# Side-chain swaps in a nanobody against a RelE/ParE family toxin

The target is a type II toxin-antitoxin system RelE/ParE family toxin from Gammaproteobacteria.

Target sequence: MGNQSTTIRITKTFDNTVDSAISHLALYTNEDDVIDRVIALINHFETHVLDNPYIYSRCIELTQLGVASVREFNYDGFRILYEVQKNRDDSLTIEVLLLLLQNQSIQNQLIEHCLLYK

Starting nanobody, numbered sequentially along the chain: QVQLQESGGGLVQAGGSLRLSCKASGIKRIIYGWTWYRQAPGKERELVALIRIIGSGETVDSVKGRFTISRDNVQNTVYLEMNNLKPEDTAVYYCNANVNYDGEDYWGQGTQVTVSS

Modelled complex:
């Protein structure tokens, strides 16, 4: 809260990964229940990341590939990948990148959602 | 099946406050964003405020500091809190729900806000 403002920004790519995760899980369970889980995930993420943008660890898979800027939130079998940018006025912007299932390959998801949806 | 229902409009004196609500029912998809528009008689519909499923809302300059948009993702509901209302805020206010970046939008029927001097 303090003197530092924090803004969250999402993209079309994030929306697409949310839809993809829901569609995948709906093959195995009730779609309304999956939607409720995703909403709870998003609410939980927003609350915690606004309180402390740096609270979650860096994504190991991306760090091993040389990208150390991406952090990973894990909740209820989901992963949210995000970055924290410090703006010129010292405020923070949280860029929310992808929603994934914990067992999904980050590389495959980047290809599907970031290269094919240009 | 999908219906957006606005409520909370009415007649108020200048300087007063209103809280508009819009609830979506029958949607089997995530609502990624909400937008409030308004249309005064004889004028084109104009954007007032928007908010995404995550993050803070944004308002246009003409209502900045007076209007606040918020949402409840669990209830599929968006709100517009309008303070220090002026006669120029008189319009029909419409909510819009976006379920897809590429244009799957749903619209409410609108709620009248009238601000008397």
């Amino acid at each position: 809260m303090g003197n530092q403002s924090t803004t969250i920004r999402i993209t079309k790519t994030f929306d697409n990964t949310v839809d993809s995760a829901i569609s995948h899980l709906a093959l195995y369970t009730n779609e309304d229940d999956v939607i409720d889980r995703v909403i709870a995930l998003i609410n939980h993420f927003e609350t915690h990341v606004l309180d402390n943008p740096y609270i979650y660890s860096r994504c190991i898979e991306l760090t091993q590939l040389g990208v150390a800027s991406v952090r990973e939130f894990n909740y209820d079998g989901f992963r949210i990948l995000y970055e924290v940018q410090k703006n010129r006025d010292d405020s923070l912007t949280i860029e929310v990148l992808l929603l994934l299932l914990q067992n999904q390959s980050i590389q495959n998801q980047l290809i599907e959602h970031c290269l094919l949806y240009k | 099946q999908v219906q957006l229902q606005e409520s909370g409009g009415g007649l108020v004196q200048a300087g007063g406050s209103l809280r508009l609500s819009c609830k979506a029912s029958g949607i089997k998809r995530i609502i990624y964003g909400w937008t409030w528009y308004r249309q005064a008689p004889g004028k084109e519909r104009e954007l007032v405020a928007l908010i995404r499923i995550i993050g803070s809302g944004e308002t246009v300059d003409s209502v900045k500091g007076r209007f606040t948009i918020s949402r409840d993702n669990v209830q599929n509901t968006v709100y517009l809190e309008m303070n220090n209302l002026k006669p120029e805020d008189t319009a029909v206010y419409y909510c819009n729900a976006n379920v897809n970046y590429d244009g799957e939008d749903y619209w409410g029927q609108g709620t009248q806000v009238t601000v008397s001097s």

All structures and binding effects here are computed estimates that would need testing at the bench.

## Design 1: Asn98Arg

Q: Is complex formation with the target predicted to be favoured or disfavoured by Asn98Arg in the binder's CDR3?

A: Favoured. Asn98 has no steady contact with the target, while arginine just reaches the target's Asp15. The contact is faint, but a positive charge near this acidic helix residue plausibly helps. This design becomes the running best.

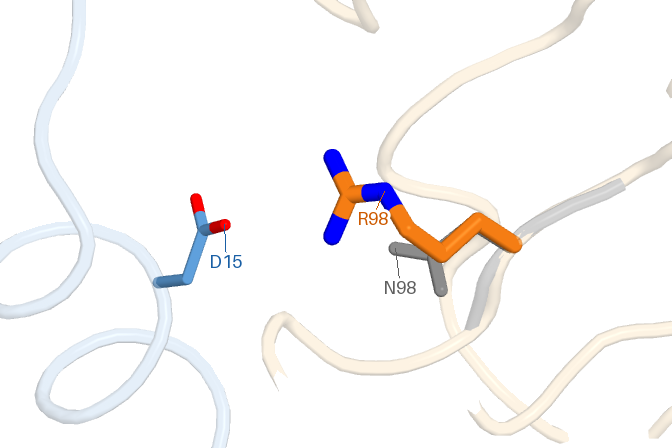
Asn98Arg beside the target's Asp15, with the old side chain in gray, the new one in orange and the target in blue. These views use one predicted model apiece and draw its polar contacts as dashes; the text counts only contacts that most of the models share.

## Design 2: Tyr101Val

Q: Is the CDR3 variant Tyr101Val modelled as a stronger binder than the running best, or a weaker one?

A: Neither; it binds about equivalently in the model. Tyrosine rests against the target's Lys12, and valine meets Lys12, Asp15 and Asn16. The binder's Arg98 also forms a salt bridge with Asp15. The added contacts bring no clear gain, and the swap is not kept.

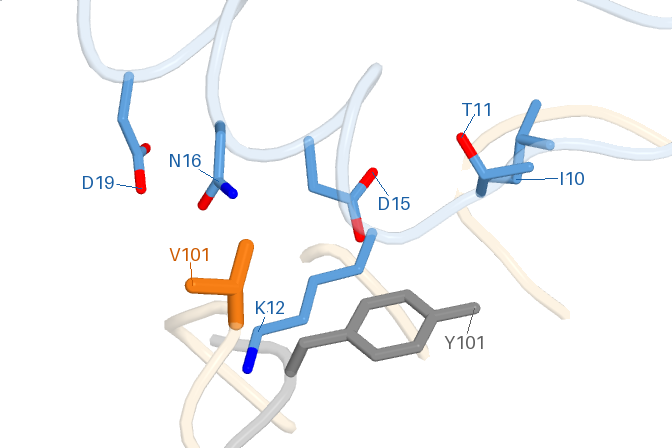
Tyr101Val with the target's Lys12, Asp15, Asn16 and nearby residues.

## Design 3: Tyr32Ile

Q: Would Tyr32Ile in CDR1 hurt the binder's predicted grip on the target?

A: Yes, it is expected to weaken binding greatly. Tyr32 lies against the target's Asp15, Val18 and Asp19, hydrogen bonding to Asp19 and the backbone of Asp15. Isoleucine keeps only the packing with Asp15, and the binder's Ile54 loses touch with the target's Ile10. A short, branched side chain without a hydroxyl probably cannot span this partly polar patch. Tyrosine stays.

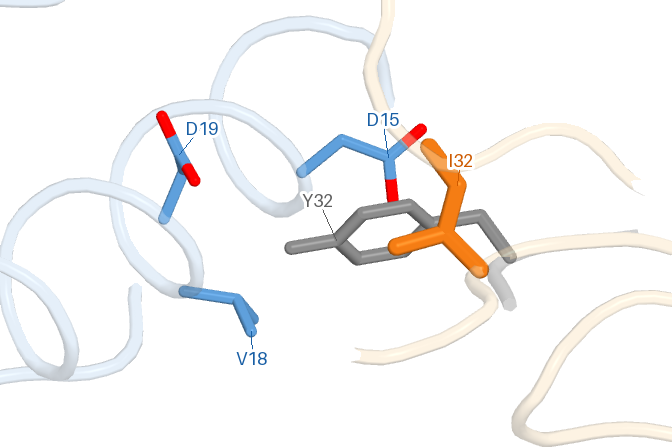
Tyr32Ile with the target's Asp15, Val18 and Asp19.

## Design 4: Tyr32Lys, Ile54Ser and Arg98Leu

Q: With Tyr32Lys, Ile54Ser and Arg98Leu, one swap in each CDR, can the binder out-bind the running best in the prediction?

A: No, it falls far short. The model cannot place this binder reliably, so its contacts are unknown. It gives up the ring at position 32, the charge at 98, and the hydrophobic side chain at 54 that meets the target's Ile8, Ile10, Ile42, Phe45 and Glu46. Any of these losses could matter, and none of the swaps is kept.

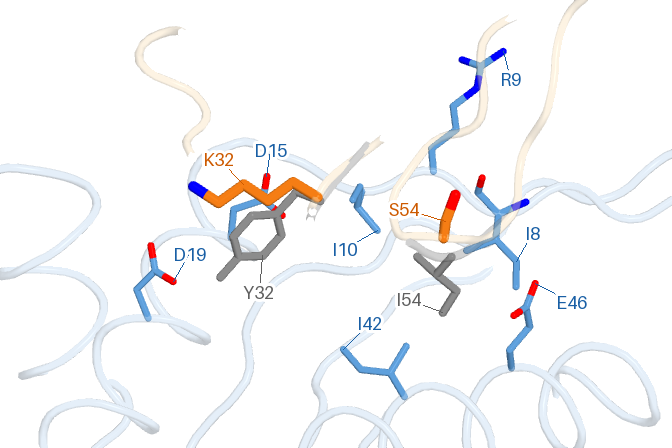
Ile54Ser and Tyr32Lys laid onto the earlier design's pose, near the target's Ile10, Asp15, Asp19 and Ile42.

## Design 5: Ile54Leu

Q: What happens to predicted affinity when Ile54Leu is introduced into the binder's CDR2?

A: It rises. Leucine keeps the target's Ile10, Ile42, Phe45 and Glu46, gives up Ile8, and adds Phe14 and Val96. It branches farther from the backbone than isoleucine, which may let it reach deeper into this hydrophobic pocket between helices and strands. The binder's Arg98 also gains a salt bridge with the target's Asp15. This is the new running best.

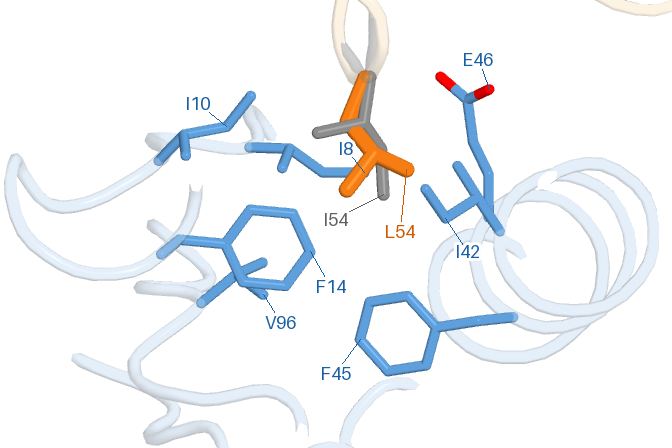
Ile54Leu among the target's Ile8, Ile10, Phe14, Ile42, Phe45, Glu46 and Val96.

## Design 6: Ser56Gly, Val99Ala and Tyr101Ala

Q: Do Ser56Gly in CDR2 and Val99Ala and Tyr101Ala in CDR3 together favour or disfavour the computed complex?

A: They favour it. Positions 56 and 99 have no steady target contact before or after. Tyr101 only grazes the target's Lys12 and Asp15, whereas Ala101 settles against Asp15 and Asn16 and hydrogen bonds to Asp19 through its backbone.

The binder's Tyr32 adds a hydrogen bond to the backbone of Asp19. Its Lys28 moves a salt bridge from the target's Asp32 to Asp36 and packs against Ile35. Smaller side chains may let CDR3 sit closer, but no single swap can take the credit. All three join the running best.

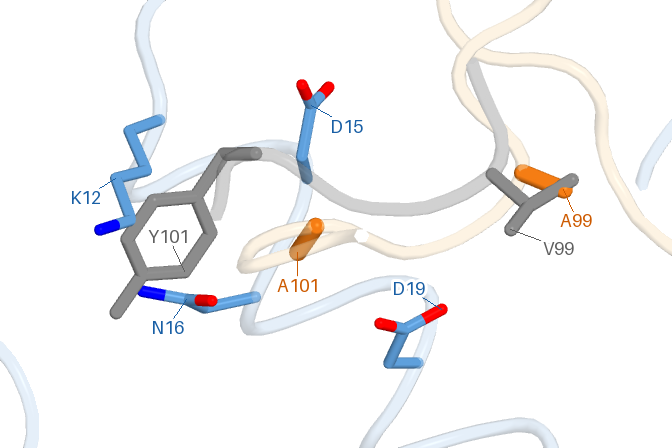
Tyr101Ala and Val99Ala with the target's Lys12, Asp15, Asn16 and Asp19.

## Design 7: Asn100Gly

Q: Which better describes the prediction for Asn100Gly in CDR3: a stronger binder than the running best, or a weaker one?

A: Neither; the two are about level. Both residues merely brush the target's Asp19, so the asparagine seems to contribute little. The binder's framework residue Asn73 gains contact with the target's Ile39, while its Lys28 leaves Asp32, Ile35 and Asp36. The running best is unchanged.

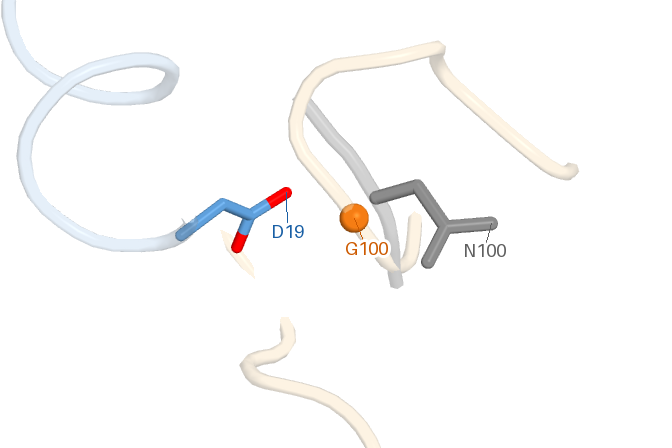
Asn100Gly near the target's Asp19.

## Design 8: Tyr32Met

Q: Would Tyr32Met loosen the binder's modelled hold on the target?

A: Yes, predicted binding weakens. Tyrosine's packing and hydrogen bonds along the target's Asp15, Val18 and Asp19 disappear, and methionine finds no steady contact. The binder's Lys28 contacts go too. A flexible chain without a hydroxyl appears to be an incomplete substitute for the ring, and the swap is dropped.

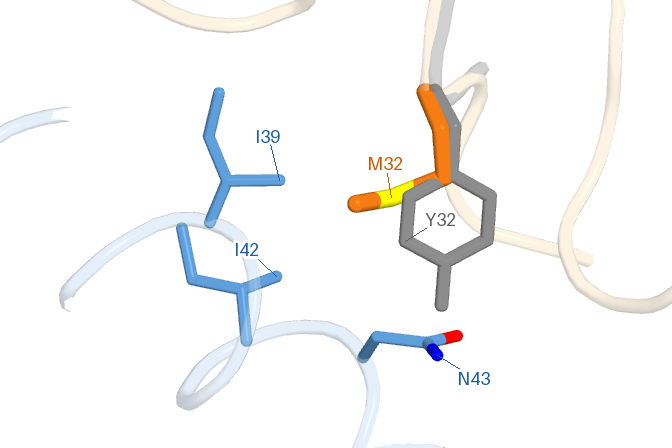
Tyr32Met, with the old binder laid onto the new pose, near the target's Ile39, Ile42 and Asn43.

## Design 9: Tyr32Arg

Q: Can the Tyr32Arg variant be expected to out-bind the running best?

A: No, it falls short. Like tyrosine, arginine lies against the target's Asp15 and Val18 and hydrogen bonds to the Asp15 backbone. It also forms salt bridges with Asp15 and Asp19, but loses the bond to the Asp19 backbone, and the binder's Lys28 contacts vanish. The rigid ring's fit may matter more here than matching charge. Tyrosine stays.

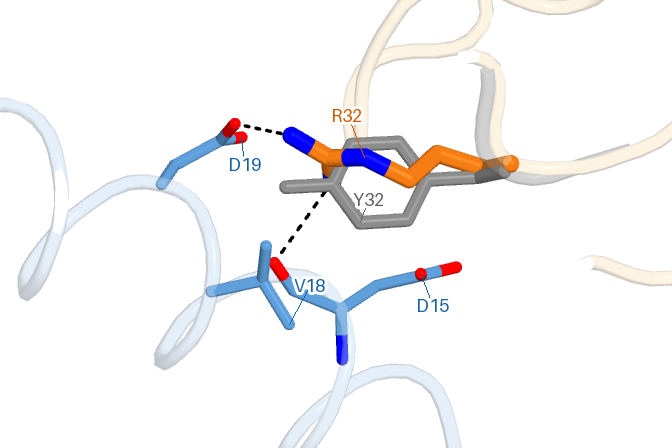
Tyr32Arg with the target's Asp15, Val18 and Asp19.

## Design 10: Arg52Gly

Q: What happens to computed affinity when Arg52Gly is introduced into CDR2?

A: It falls steeply. Arg52 leans on the target's Ile10, and glycine has no steady contact. That loss alone hardly explains so large a drop. Glycine may also loosen the loop carrying the binder's Leu54, or the missing positive charge may count. Arginine stays.

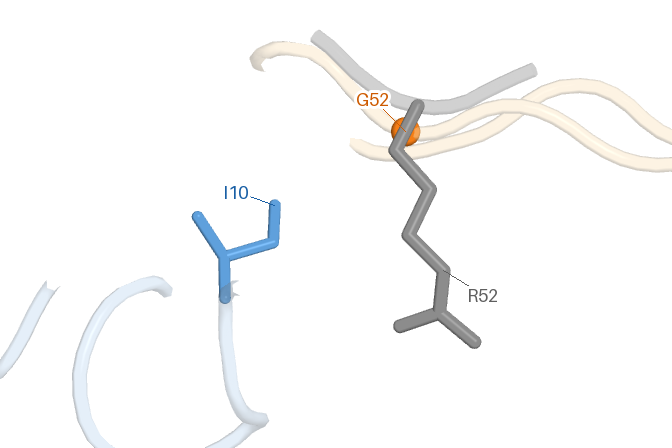
Arg52Gly beside the target's Ile10.

## Design 11: Arg29Gly, Tyr32Met and Gly57Pro

Q: Is the modelled complex favoured or disfavoured by Arg29Gly and Tyr32Met in CDR1 with Gly57Pro in CDR2?

A: Neither; predicted formation is about unchanged. Arg29 skims the target's Ile35, glycine skims Glu31 and Ile35, and position 57 has no steady contact either way. Met32 lacks tyrosine's hydrogen bonds but now rests on the target's Asp15 and Val18.

The binder's Ile30 gains the target's Val18 and its Leu54 gains Ile8, while Lys28 loses its contacts. Since Tyr32Met alone does worse, the accompanying swaps seem to compensate. None is kept.

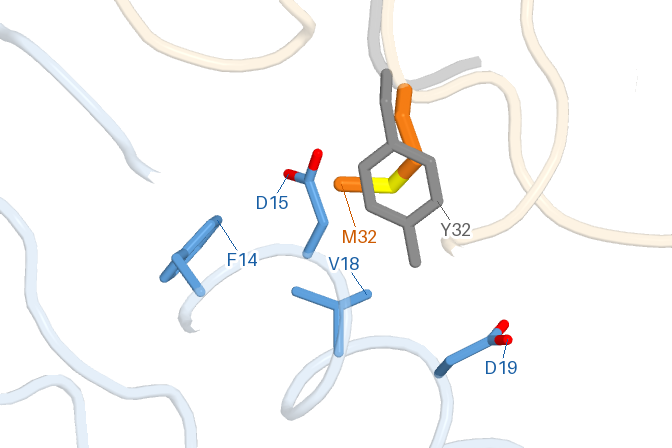
Tyr32Met with the target's Phe14, Asp15, Val18 and Asp19.

## Design 12: Arg29Gly, Arg98Val and Ala101Pro

Q: Do Arg29Gly, Arg98Val and Ala101Pro make a stronger or a weaker predicted binder than the running best?

A: A weaker one. Position 29 still only grazes the target's Ile35. Val98 loses arginine's salt bridge with Asp15. Pro101 touches Asp15, Asn16 and Asp19, but proline has no backbone NH, and the hydrogen bond to Asp19 is gone. The binder's Leu54 gains the target's Ile8, and Lys28 disengages. The lost polar bonds are plausible causes, though their effects cannot be separated. The set is dropped.

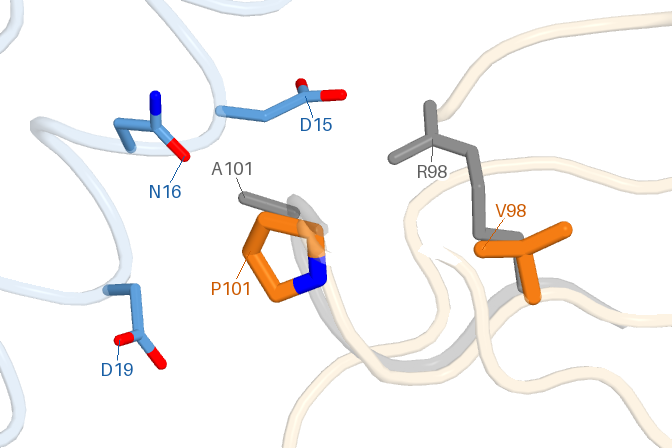
Ala101Pro and Arg98Val with the target's Asp15, Asn16 and Asp19.

## Design 13: Arg29Gly, Leu54Ile and Ala101Pro

Q: Would Arg29Gly, Leu54Ile and Ala101Pro together hurt the binder's computed grip?

A: Yes, they are expected to weaken binding. Ile54 regains the target's Ile8 but gives up Phe14 and Val96. Pro101 again trades the hydrogen bond to Asp19 for packing, Gly29 stays marginal, and the binder's Lys28 contacts are lost. The result agrees with leucine's advantage in design 5, although the other swaps may contribute. The running best stands.

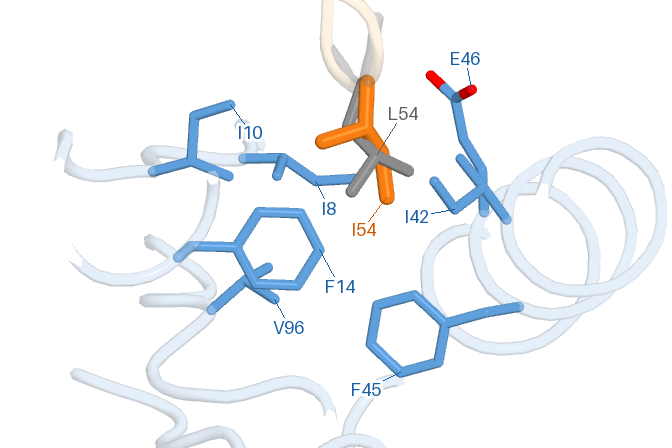
Leu54Ile among the target's Ile8, Ile10, Phe14, Ile42, Phe45, Glu46 and Val96.

## Design 14: Ala101Lys

Q: Can the Ala101Lys variant out-bind the running best in the model?

A: No, it roughly ties. Lysine gives up alanine's packing with the target's Asp15 and Asn16 and its backbone hydrogen bond, making only glancing contact with Asp19. The binder's Asn100 now hydrogen bonds to Asn16 and Asp19, perhaps making up the difference, and its Leu54 gains the target's Ile8. Alanine stays.

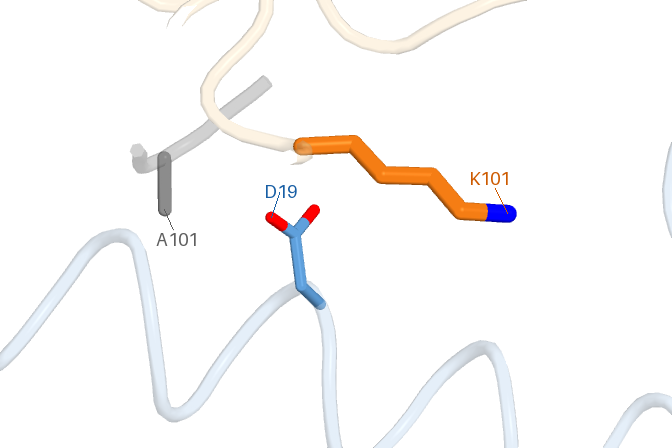
Ala101Lys near the target's Asp19, with the old binder laid onto the new pose.

## Design 15: Arg29Gly, Tyr32Met and Asn100Gly

Q: What happens to predicted affinity when Arg29Gly, Tyr32Met and Asn100Gly are introduced together?

A: It holds about steady. Gly100, like asparagine, just brushes the target's Asp19. The rest mirrors design 11: Met32 rests on the target's Asp15 and Val18 without hydrogen bonds, the binder's Ile30 and Leu54 gain packing, and Lys28 lets go. Both designs share Arg29Gly, so glycine may help CDR1 accommodate methionine, though that pair is not tested alone. Nothing is carried forward.

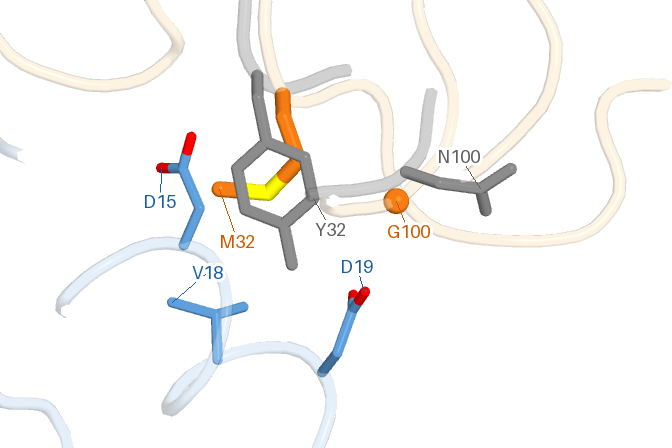
Tyr32Met and Asn100Gly with the target's Asp15, Val18 and Asp19.

## Design 16: Asp102Gly

Q: Is complex formation expected to be favoured or disfavoured by Asp102Gly in CDR3?

A: Neither; it is essentially unaffected. Asp102 forms a salt bridge with the target's Lys12, and glycine has no steady contact. If the pair is exposed to water, its attraction may scarcely repay the cost of desolvating the charges. Aspartate stays.

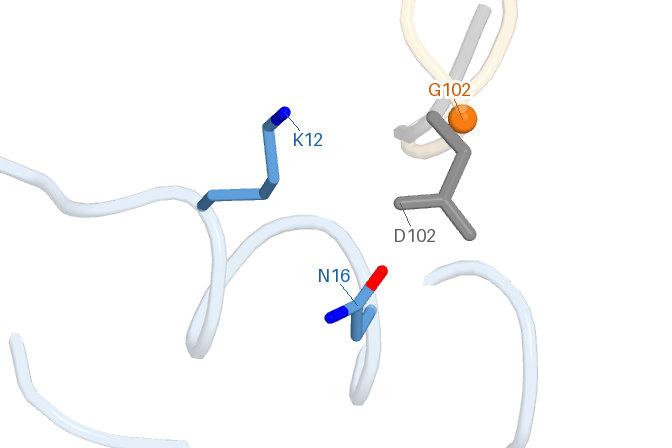
Asp102Gly with the target's Lys12 and Asn16.

## Design 17: Gly55Asn

Q: Is the CDR2 variant Gly55Asn computed to be a stronger binder than the running best, or a weaker one?

A: A much weaker one. The Gly55 backbone hydrogen bonds to the target's Glu46, while asparagine instead bonds to the backbone of Ile8. Beside the binder's Leu54, a side chain may crowd the pocket's rim or disturb a turn that suits glycine. The swap is dropped.

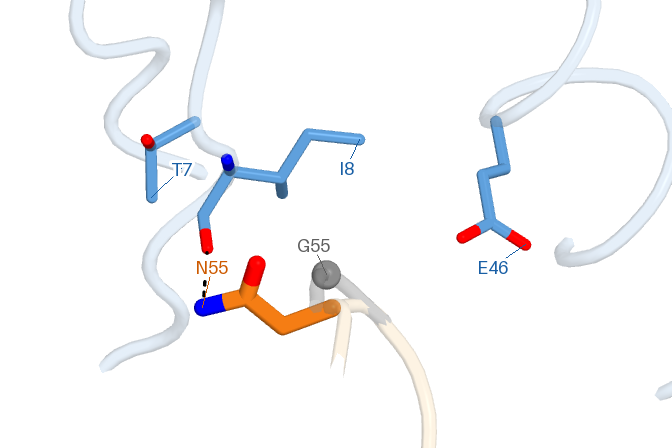
Gly55Asn with the target's Thr7, Ile8 and Glu46.

## Design 18: Leu54Arg

Q: Would Leu54Arg hurt the binder's predicted grip on the target?

A: Yes, it is expected to weaken binding severely. The binder takes a different pose, and position 54 leaves the pocket around the target's Phe14 and Val96. Arginine forms salt bridges with the target's Asp19 and Glu31, touches Ile22 and hydrogen bonds to Ser23. The hydrophobic pocket probably cannot accept a charge, and the new contacts do not compensate. Leucine stays.

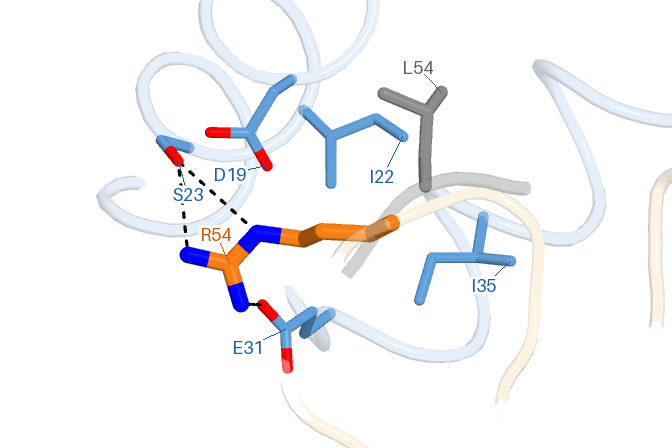
Leu54Arg near the target's Asp19, Ile22, Ser23, Glu31 and Ile35, with the old binder laid onto the new pose.

## Design 19: Arg29Phe

Q: Can the CDR1 variant Arg29Phe be expected to out-bind the running best?

A: No, it falls far short, and the model finds no dependable placement for it. Arg29 only skims the target's Ile35, so lost contacts do not explain this. Because some designs tolerate glycine here, the bulky ring may be the problem. The swap is not kept.

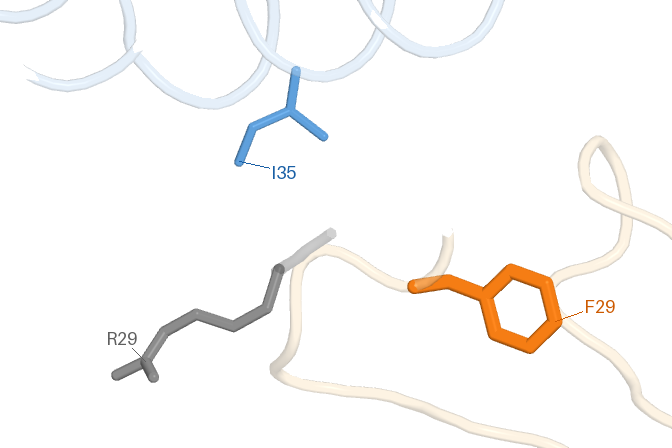
Arg29Phe laid onto the earlier design's pose, near the target's Ile35.

## What the target wants from a binder

The best overall is design 6, carrying Asn98Arg, Ile54Leu, Ser56Gly, Val99Ala and Tyr101Ala. It is predicted to bind far better than the starting nanobody, with a confidently modelled interface.

Final sequence: QVQLQESGGGLVQAGGSLRLSCKASGIKRIIYGWTWYRQAPGKERELVALIRILGGGETVDSVKGRFTISRDNVQNTVYLEMNNLKPEDTAVYYCNARANADGEDYWGQGTQVTVSS

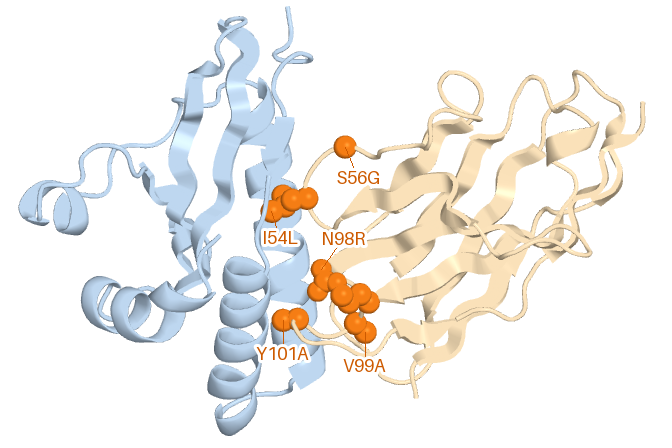
The final complex, with the target in pale blue, the binder in pale orange and side chains that differ from the start as orange spheres.

In CDR2, the predictions favour leucine at binder position 54, filling the target's pocket of Ile10, Phe14, Ile42, Phe45 and Val96. They also favour Arg52 against the target's Ile10 and Gly55, whose backbone bonds to Glu46.

Along the target's helix from Asp15 to Asp19, they favour the ring and hydroxyl of the binder's Tyr32 and a positive charge at 98. Alanine suits 101, although that position is fairly tolerant. The side chains at 100 and 102 and the Lys28 contacts appear dispensable.

The binder's Ile30 and Ile53 add hydrophobic packing, and its framework residues Arg71 and Asn73 pair with the target's Glu46 and Asn43, but no swap tests these positions.

The predictions argue against arginine at 54, glycine at 52, asparagine at 55, phenylalanine at 29 and replacing Tyr32 on its own. Proline at 101 is also suspect, though it appears only alongside other swaps.